Mutations in a nanobody directed at the Bartonella addiction module antidote protein

Target, the addiction module antidote protein from Bartonella: MEITKFDVSEYFNTPEDFQILLQDALETKNSGYIAHVLGIIARKQGMTAVSQETGLNRESLYRSLSDKGDPRLSTFLSVLKALDLQISLTPAKNNCKEQTVLEEAS

Starting nanobody, numbered sequentially rather than by an antibody scheme: EVQLLESGGGEVQPGGSLRLSCAASGFPFSYGWMHWYRQAPGKQREWVSTILLTGVSRYASSVKGRFTISRDNAKNTLYLQMSSLRAEDTAVYYCAKVFLSPSDPDGIMYWGQGTLVTVKP

Co-folded model of the target and the binder:
Amino acid sequence: MEITKFDVSEYFNTPEDFQILLQDALETKNSGYIAHVLGIIARKQGMTAVSQETGLNRESLYRSLSDKGDPRLSTFLSVLKALDLQISLTPAKNNCKEQTVLEEAS
Amino acid sequence: EVQLLESGGGEVQPGGSLRLSCAASGFPFSYGWMHWYRQAPGKQREWVSTILLTGVSRYASSVKGRFTISRDNAKNTLYLQMSSLRAEDTAVYYCAKVFLSPSDPDGIMYWGQGTLVTVKP
Repeated sequence: MEITKFDVSEYFNTPEDFQILLQDALETKNSGYIAHVLGIIARKQGMTAVSQETGLNRESLYRSLSDKGDPRLSTFLSVLKALDLQISLTPAKNNCKEQTVLEEAS
Repeated sequence: EVQLLESGGGEVQPGGSLRLSCAASGFPFSYGWMHWYRQAPGKQREWVSTILLTGVSRYASSVKGRFTISRDNAKNTLYLQMSSLRAEDTAVYYCAKVFLSPSDPDGIMYWGQGTLVTVKP
């Protein structure tokens, strides 16, 4: 079986791409994996820019956004901003309330 | 260990259709995304399509609208439905699985053995 290195930037390089990749990582509910994926995205976007946006030095960012990191909420939010992403919360829809056409009911 | 086994390749006339399958086995945990790649004779392996754990899919411009990637998580199987096939689609098609390991900053891609698709000229 062949094994090779993977480069995220060959496939994902826009803010919409990063949103999709991060949303997929969030489905794992694994904080180390989520931090690691965010770190991969931040490194490909440019750790200098992320450092400036977060106010954290590069070394602290590398540690926080590793598989053993547990980034503070402020770090997480600042990194998202540096990636041109915002958090938006949508209430879990009540399936009984979301009814205009049957295909929308969930 | 991860094992990936492709099937469904064969000969087809231009304009025809094929469905490729990739059976994934041997992993103890879930990870998010899988690819199809292809390698034509004398060319480098090229990306065809990606599907994420959530079902979001991406396609190379050369196959967009003609190929559909899908997955069945219960069967741990990846599919590629190919239609409107052309001579330039002739290649060995590879299933690949990305593992964004917490211990590897660049991630790892595991590759299957490939299945040959031949579109007659």

All structures and binding effects described here are computed predictions, not measurements.

Problem 1. What do Gly32→His and Trp33→Tyr, both in CDR1, do to the starting nanobody?

Solution. The pair is expected to hurt. Trp33 lies against target Phe6, Phe12 and Leu21, while Gly32 has no lasting contact. The variant cannot be placed reliably, so reduced cover of that hydrophobic patch is only a possible cause. The starting design remains the parent, the best design so far.

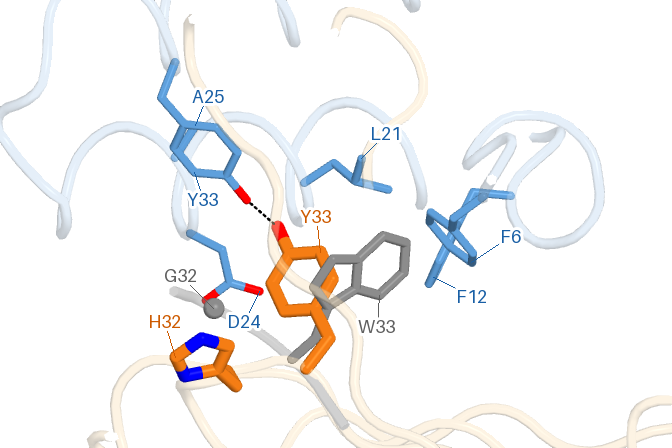
Trp33→Tyr and Gly32→His near target Phe6, Phe12 and Leu21, with old side chains gray, new ones orange and target residues blue. Dashes in these pictures mark polar contacts in a single prediction; the text goes by what most predictions agree on, which may be fewer bonds.

Problem 2. How does the parent respond to Arg58→Lys in CDR2 and Asp106→Gly in CDR3?

Solution. Predicted binding is about the same, so the parent stays. Lys58 preserves the salt bridge to target Asp17 and adds contacts with target Phe12 and the Tyr11 backbone. Asp106 only grazes the target, so glycine has little to lose.

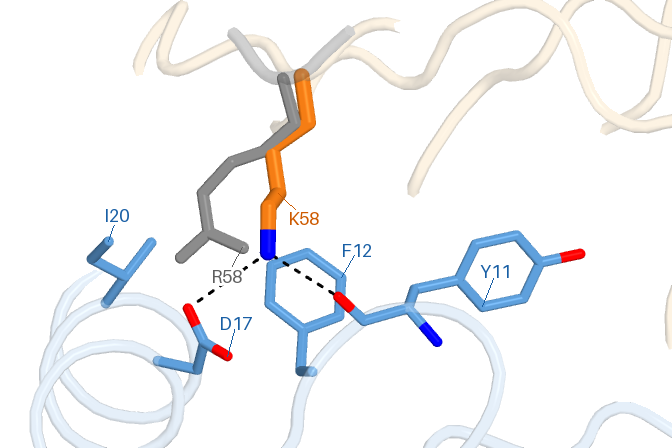
Arg58→Lys beside target Tyr11, Phe12 and Asp17.

Problem 3. What follows from Ser101→Thr and Asp106→Ser in CDR3?

Solution. They are expected to make little difference and are dropped. Residue 101 skims target His36 either way, and residue 106 stays peripheral. Binder Tyr31 gains contacts with target Thr28 and Asn30, without evident benefit.

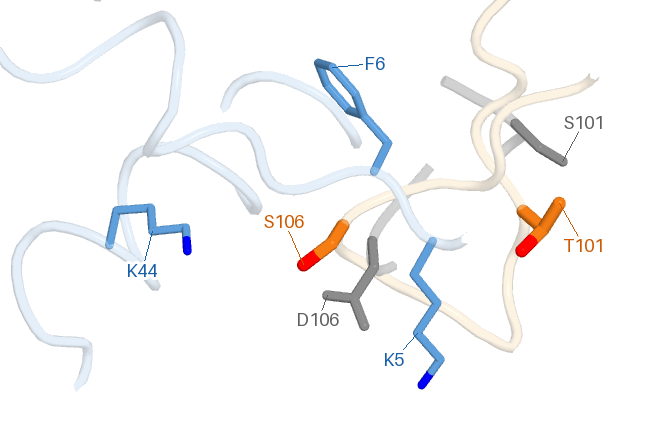
Asp106→Ser and Ser101→Thr, with target Lys5, Phe6 and Lys44.

Problem 4. What is the effect of Gly32→Asn in CDR1 with Pro102→Lys in CDR3?

Solution. The variant is predicted to bind more weakly and is set aside. Gly32 has no steady partner, and Pro102 only brushes target His36 and Asp67. With no dependable model of the new complex, contacts do not explain the loss.

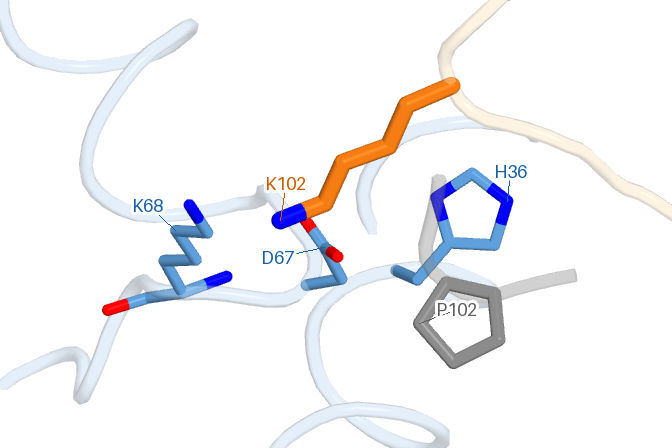
Pro102→Lys laid onto the parent's pose, near target His36, Asp67 and Lys68.

Problem 5. How do Leu53→Asn in CDR2 and Gly107→Phe in CDR3 fare?

Solution. Predicted stability is essentially unchanged, and the parent stays. Both positions retain their backbone hydrogen bonds, to target Asp24 and Phe6 respectively. Phe107 adds packing against target Phe6, Val8, Ile40 and Arg43, and Asn53 meets target Thr28. More contact does not necessarily mean a better design.

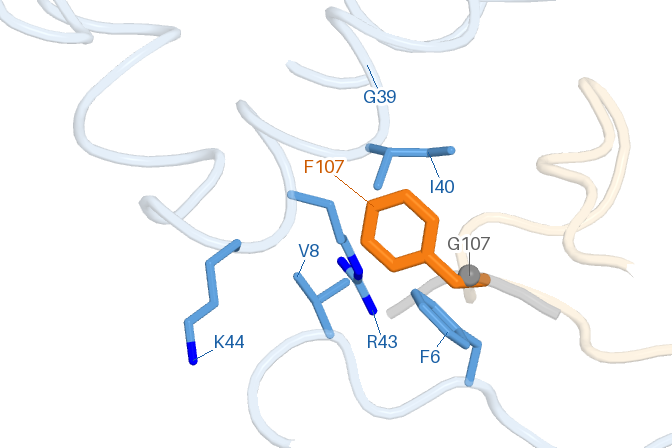
Gly107→Phe among target Phe6, Val8, Ile40 and Arg43, with the parent laid onto the new pose.

Problem 6. What happens with Leu52→Ser in CDR2 and Gly107→Arg?

Solution. They are predicted to destabilize the complex greatly and are discarded. In the parent, Leu52 rests on target Asp24 and Gly107 bonds to the target Phe6 backbone. No trustworthy arrangement emerges for the variant. Serine may sacrifice packing, or arginine may bring charge into hydrophobic surroundings.

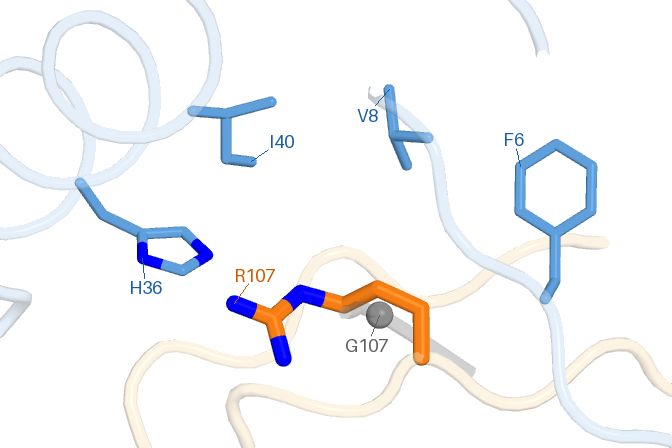
Gly107→Arg near target Phe6, Val8, His36 and Ile40.

Problem 7. What does Arg58→Lys do alongside the CDR3 mutations Ser103→Gly, Pro105→Gly and Met109→Leu?

Solution. The set is expected to help, and all four enter the parent. Lys58 again supplements the salt bridge to target Asp17 with packing on Phe12 and a hydrogen bond to the Tyr11 backbone. Leu109 keeps methionine's contacts with target Thr4 and Phe6. Both glycines merely graze target Arg43, to which Pro105 had a backbone hydrogen bond. Elsewhere, binder Thr50 gains target Phe12 while binder His35 leaves target Tyr11. The glycines may let the loop settle differently, but no single mutation can take credit.

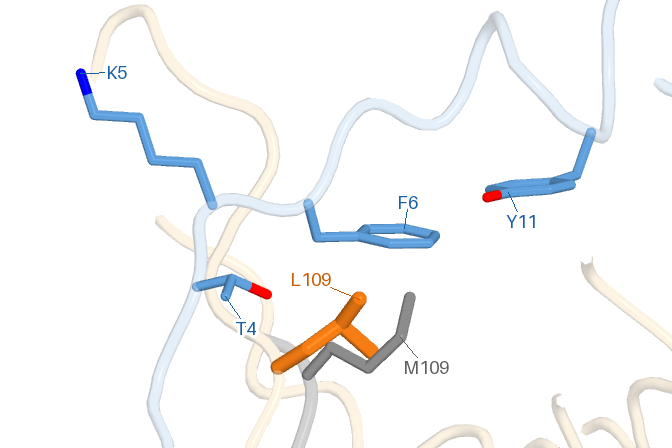
Met109→Leu beside target Thr4, Lys5, Phe6 and Tyr11.

Problem 8. How do Leu52→His and Gly55→Asn in CDR2 combine with Gly103→Gln and Asp106→Phe in CDR3?

Solution. This variant is predicted to bind far more weakly and is dropped. The parent's Leu52 contacts target Ile20, Leu21 and Asp24, and its Asp106 now forms a salt bridge with target Lys44. Both glycines are marginal. Polar histidine may suit the aliphatic patch poorly, although the variant's placement is too uncertain to tell.

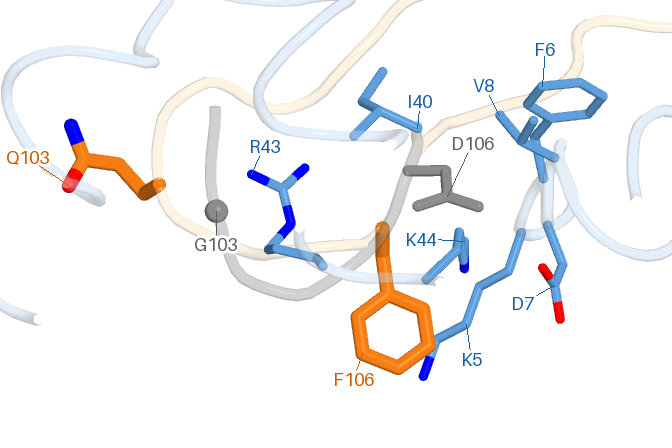
Asp106→Phe and Gly103→Gln laid onto the parent's pose, near target Phe6, Asp7, Arg43 and Lys44.

Problem 9. What results from Trp33→Ile, Leu52→Met, Gly55→Tyr and Asp106→Asn, spread over all three CDRs?

Solution. They are predicted to destabilize the complex, so the parent stands. Trp33 packs against target Phe6, Val8 and Leu21 and hydrogen-bonds to target Tyr33, whereas Ile33 reaches only target Phe12. Met52 still packs, Tyr55 finds no partner, and Asn106 loses the bonds to target Val8 and Lys44. Removing the broad indole ring is one plausible cost.

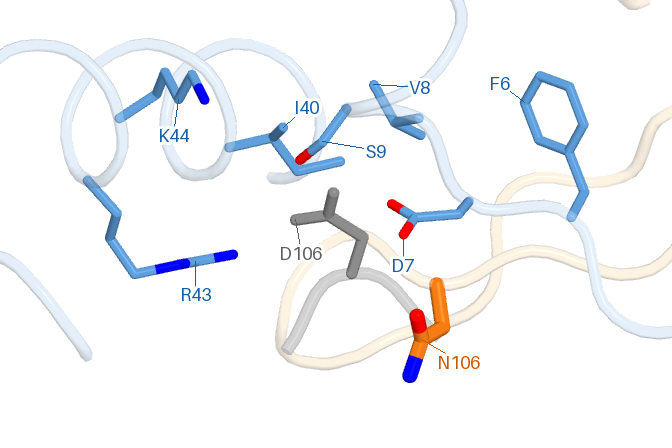
Asp106→Asn near target Phe6, Asp7, Val8 and Lys44.

Problem 10. What about Leu52→Ile with Ile108→Ser, Leu109→Ser and Tyr110→Ile at the end of CDR3?

Solution. These are expected to hurt badly, and none is kept. The parent's residues 108 to 110 cover target Met1, Ile3 and Phe6 and pair with the Thr4 backbone. Nearly all of this disappears, while Ile52 trades target Ile20 and Leu21 for Phe12. Small polar serines probably cannot support the pairing with the target's N-terminal strand.

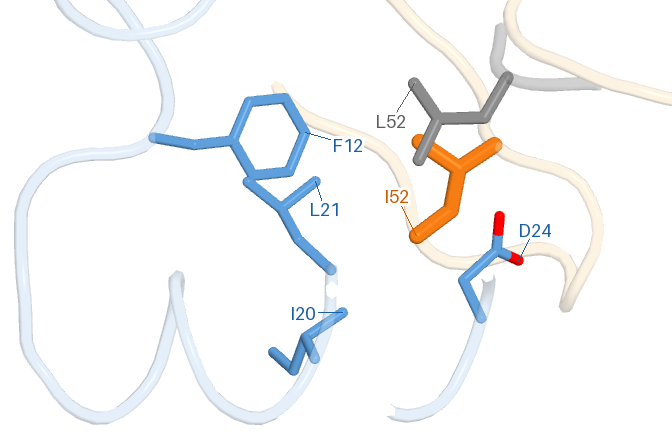
Leu52→Ile among target Phe12, Ile20, Leu21 and Asp24.

Problem 11. How do Thr54→Leu in CDR2 and Asp106→Gly affect the complex?

Solution. They are predicted to destabilize it and are not adopted. Leu54 keeps the packing and backbone bond at target Asp24 but lacks threonine's hydroxyl, so a hydrogen bond to that residue goes. Gly106 gives up the bonds to target Val8 and Lys44. Its tolerance in trial 2 points toward the hydroxyl, though that parent was different.

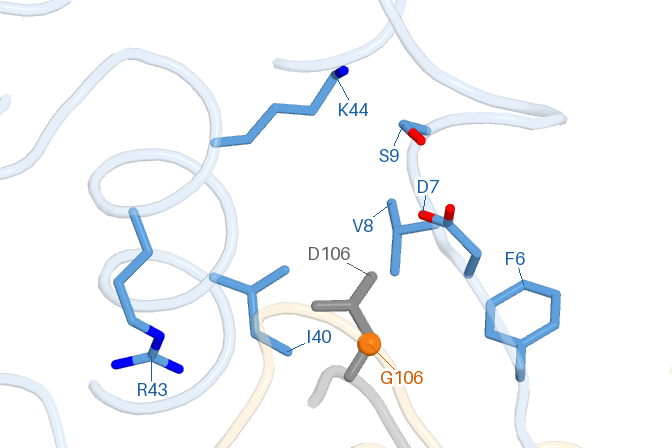
Asp106→Gly near target Phe6, Asp7, Val8 and Lys44.

Problem 12. What comes of Val56→Leu in CDR2 with Asp106→Thr?

Solution. The variant is predicted to bind more tightly and becomes the parent. Val56 touches target Ile20, while the longer leucine reaches Gln23 and Asp24 on the same helix. Thr106 loses the salt bridge to target Lys44 but removes a negative charge beside target Asp7. Binder Gly103 and Asp104 gain backbone hydrogen bonds to target Arg43 and His36, respectively. Charge relief alone seems insufficient, since trials 9 and 11 also remove that charge.

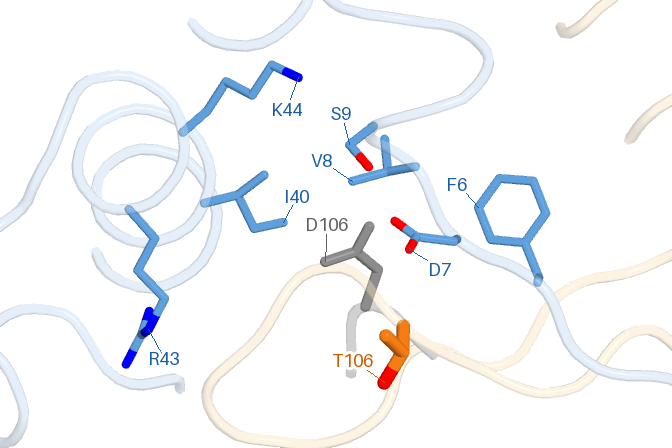
Asp106→Thr near target Phe6, Asp7, Arg43 and Lys44.

Problem 13. What do Leu53→Tyr, Gly55→Tyr and Lys58→Phe in CDR2 do together with Asp104→Asn in CDR3?

Solution. They are expected to hurt severely, leaving the parent in place. Phe58 loses lysine's contacts with target Tyr11, Phe12 and Asp17, and Asn104 loses the bond to target His36. Tyr53 shifts from target Tyr33 toward Glu27, Tyr55 makes no stable contact, and binder Trp33 loses its hydrogen bond. The missing salt bridge at 58 is probably one of several costs.

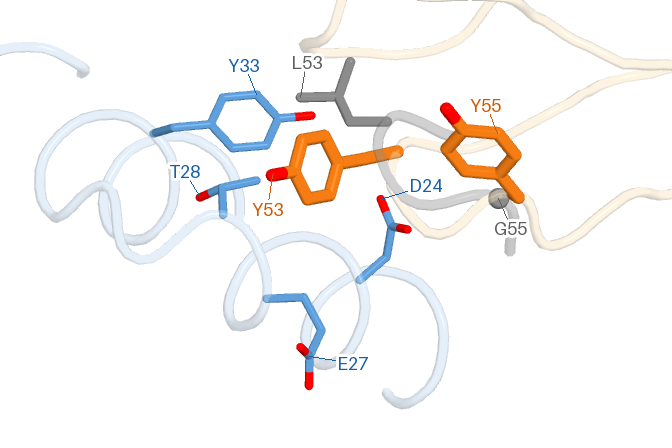
Leu53→Tyr and Gly55→Tyr beside target Asp24, Glu27, Thr28 and Tyr33.

Problem 14. How does CDR3 take Gly105→Arg and Gly107→Ala?

Solution. The nanobody is predicted to bind much more weakly, so both are rejected. Arg105 touches target Tyr62 but loses glycine's backbone pairing with target Val8 and sits near the like charge of target Arg43. Neighboring backbone bonds to target His36 and Arg43 also vanish. Ala107 keeps its bond to target Phe6, and trial 5 tolerates a larger residue there, so arginine is the likelier cause.

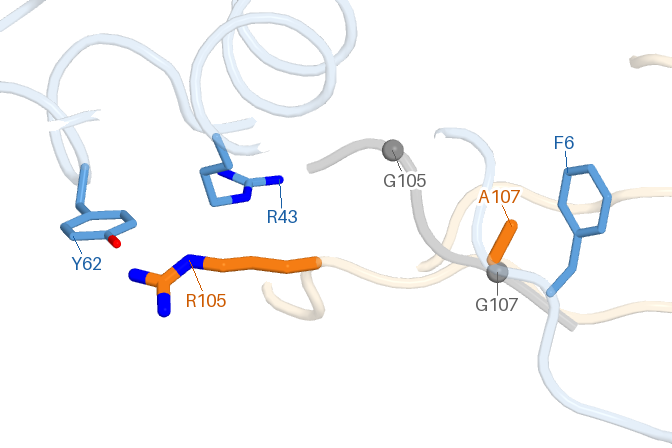
Gly105→Arg and Gly107→Ala with target Phe6, Arg43 and Tyr62, the parent laid onto the new pose.

Problem 15. What is the outcome of Gly32→Tyr in CDR1 with Val98→Leu, Asp104→Ser and Ile108→Asp in CDR3?

Solution. Together they are predicted to stabilize the complex, and all four carry forward. Asp108 retains packing on target Ile3 and adds a salt bridge to target Lys5. Leu98 still meets target Phe6, Ser104 keeps the backbone bond to target His36, and Tyr32 has no steady contact. Elsewhere, binder Val2 and Gly103 gain target Met1 and Asp67, respectively, while binder Trp33 and Leu100 leave target Phe6. The new charge pair is a reasonable explanation, but it is not tested alone.

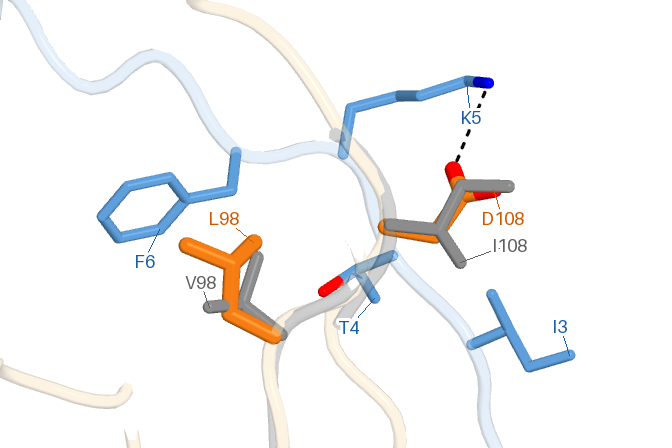
Ile108→Asp and Val98→Leu along target Ile3, Thr4, Lys5 and Phe6.

Problem 16. How does the parent fare with Trp33→Leu, Leu53→Tyr, Gly107→Leu and Tyr110→Phe?

Solution. The combination is expected to hurt greatly and is discarded. All four original residues touch the target, with Trp33 spanning target Val8, Phe12 and Leu21 and bonding to target Tyr33. Leucine offers neither that area nor that hydrogen bond, but without a reliable model of the variant the cause stays uncertain.

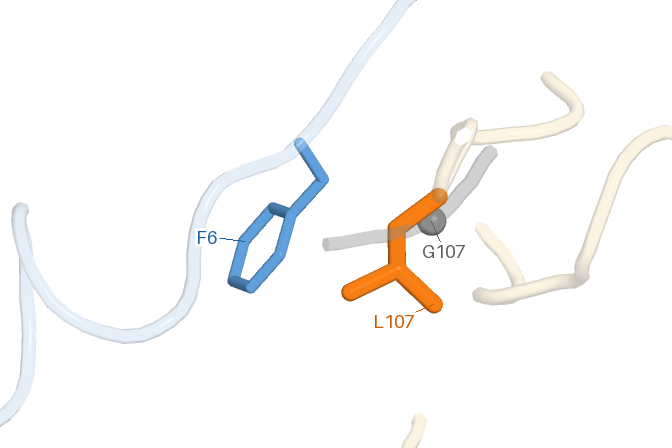
Gly107→Leu laid onto the parent's pose, beside target Phe6.

Problem 17. What changes with Leu100→Phe and Pro102→Gly in CDR3?

Solution. Predicted binding hardly moves, and the parent is retained. Phe100 keeps contact with target His36 and adds Val8, while residue 102 remains marginal. Backbone bonds from binder Gly103 and Ser104 to target Asp67 and His36 are lost, perhaps offsetting the added packing.

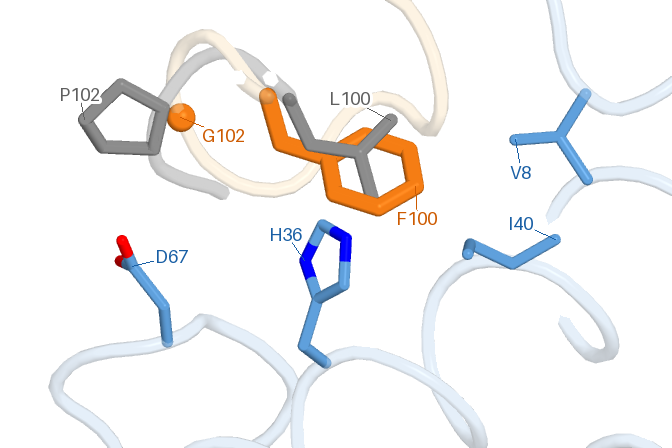
Leu100→Phe and Pro102→Gly near target Val8, His36, Ile40 and Asp67.

The best design comes from trial 15 and includes the mutations of trials 7 and 12. It is predicted to bind far more tightly than the starting nanobody, and its interface is modelled with confidence.

Its sequence is: EVQLLESGGGEVQPGGSLRLSCAASGFPFSYYWMHWYRQAPGKQREWVSTILLTGLSKYASSVKGRFTISRDNAKNTLYLQMSSLRAEDTAVYYCAKLFLSPGSGTGDLYWGQGTLVTVKP

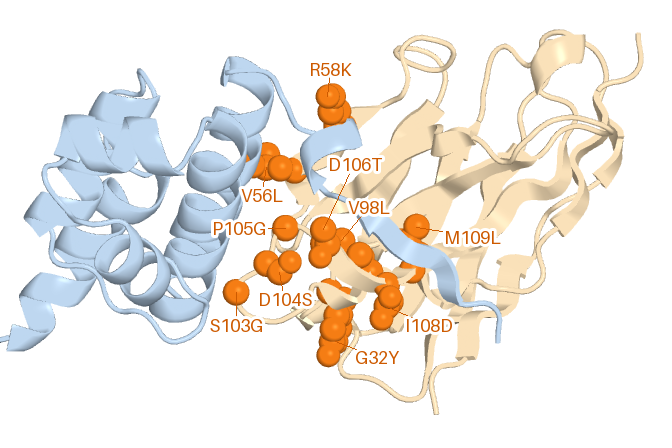
The whole final complex, with the target pale blue, the binder pale orange and side chains that differ from the start as orange spheres.

The predictions favor a binder that pairs with the target's N-terminal segment. The backbones of binder Gly105, Gly107, Leu109 and Trp111 bond to target Val8, Phe6, Thr4 and Glu2, respectively. Hydrophobic side chains at 98 and 109 cover target Phe6, Tyr110 covers target Met1 and Ile3, and an acid at 108 complements target Lys5. The framework contributes too, with Tyr37 and Trp47 on target Tyr11 and Arg45 paired with target Glu2.

Against the target's helices, the models favor tryptophan at binder position 33, leucines at 52 and 56, a threonine hydroxyl at 54 for target Asp24, and a positive charge at 58 for target Asp17. They disfavor combinations that replace Trp33 or Leu52, put serines at 108 and 109, or bring arginine at 105 close to target Arg43. Because every trial changes several residues at once, each of these single-position preferences remains an inference.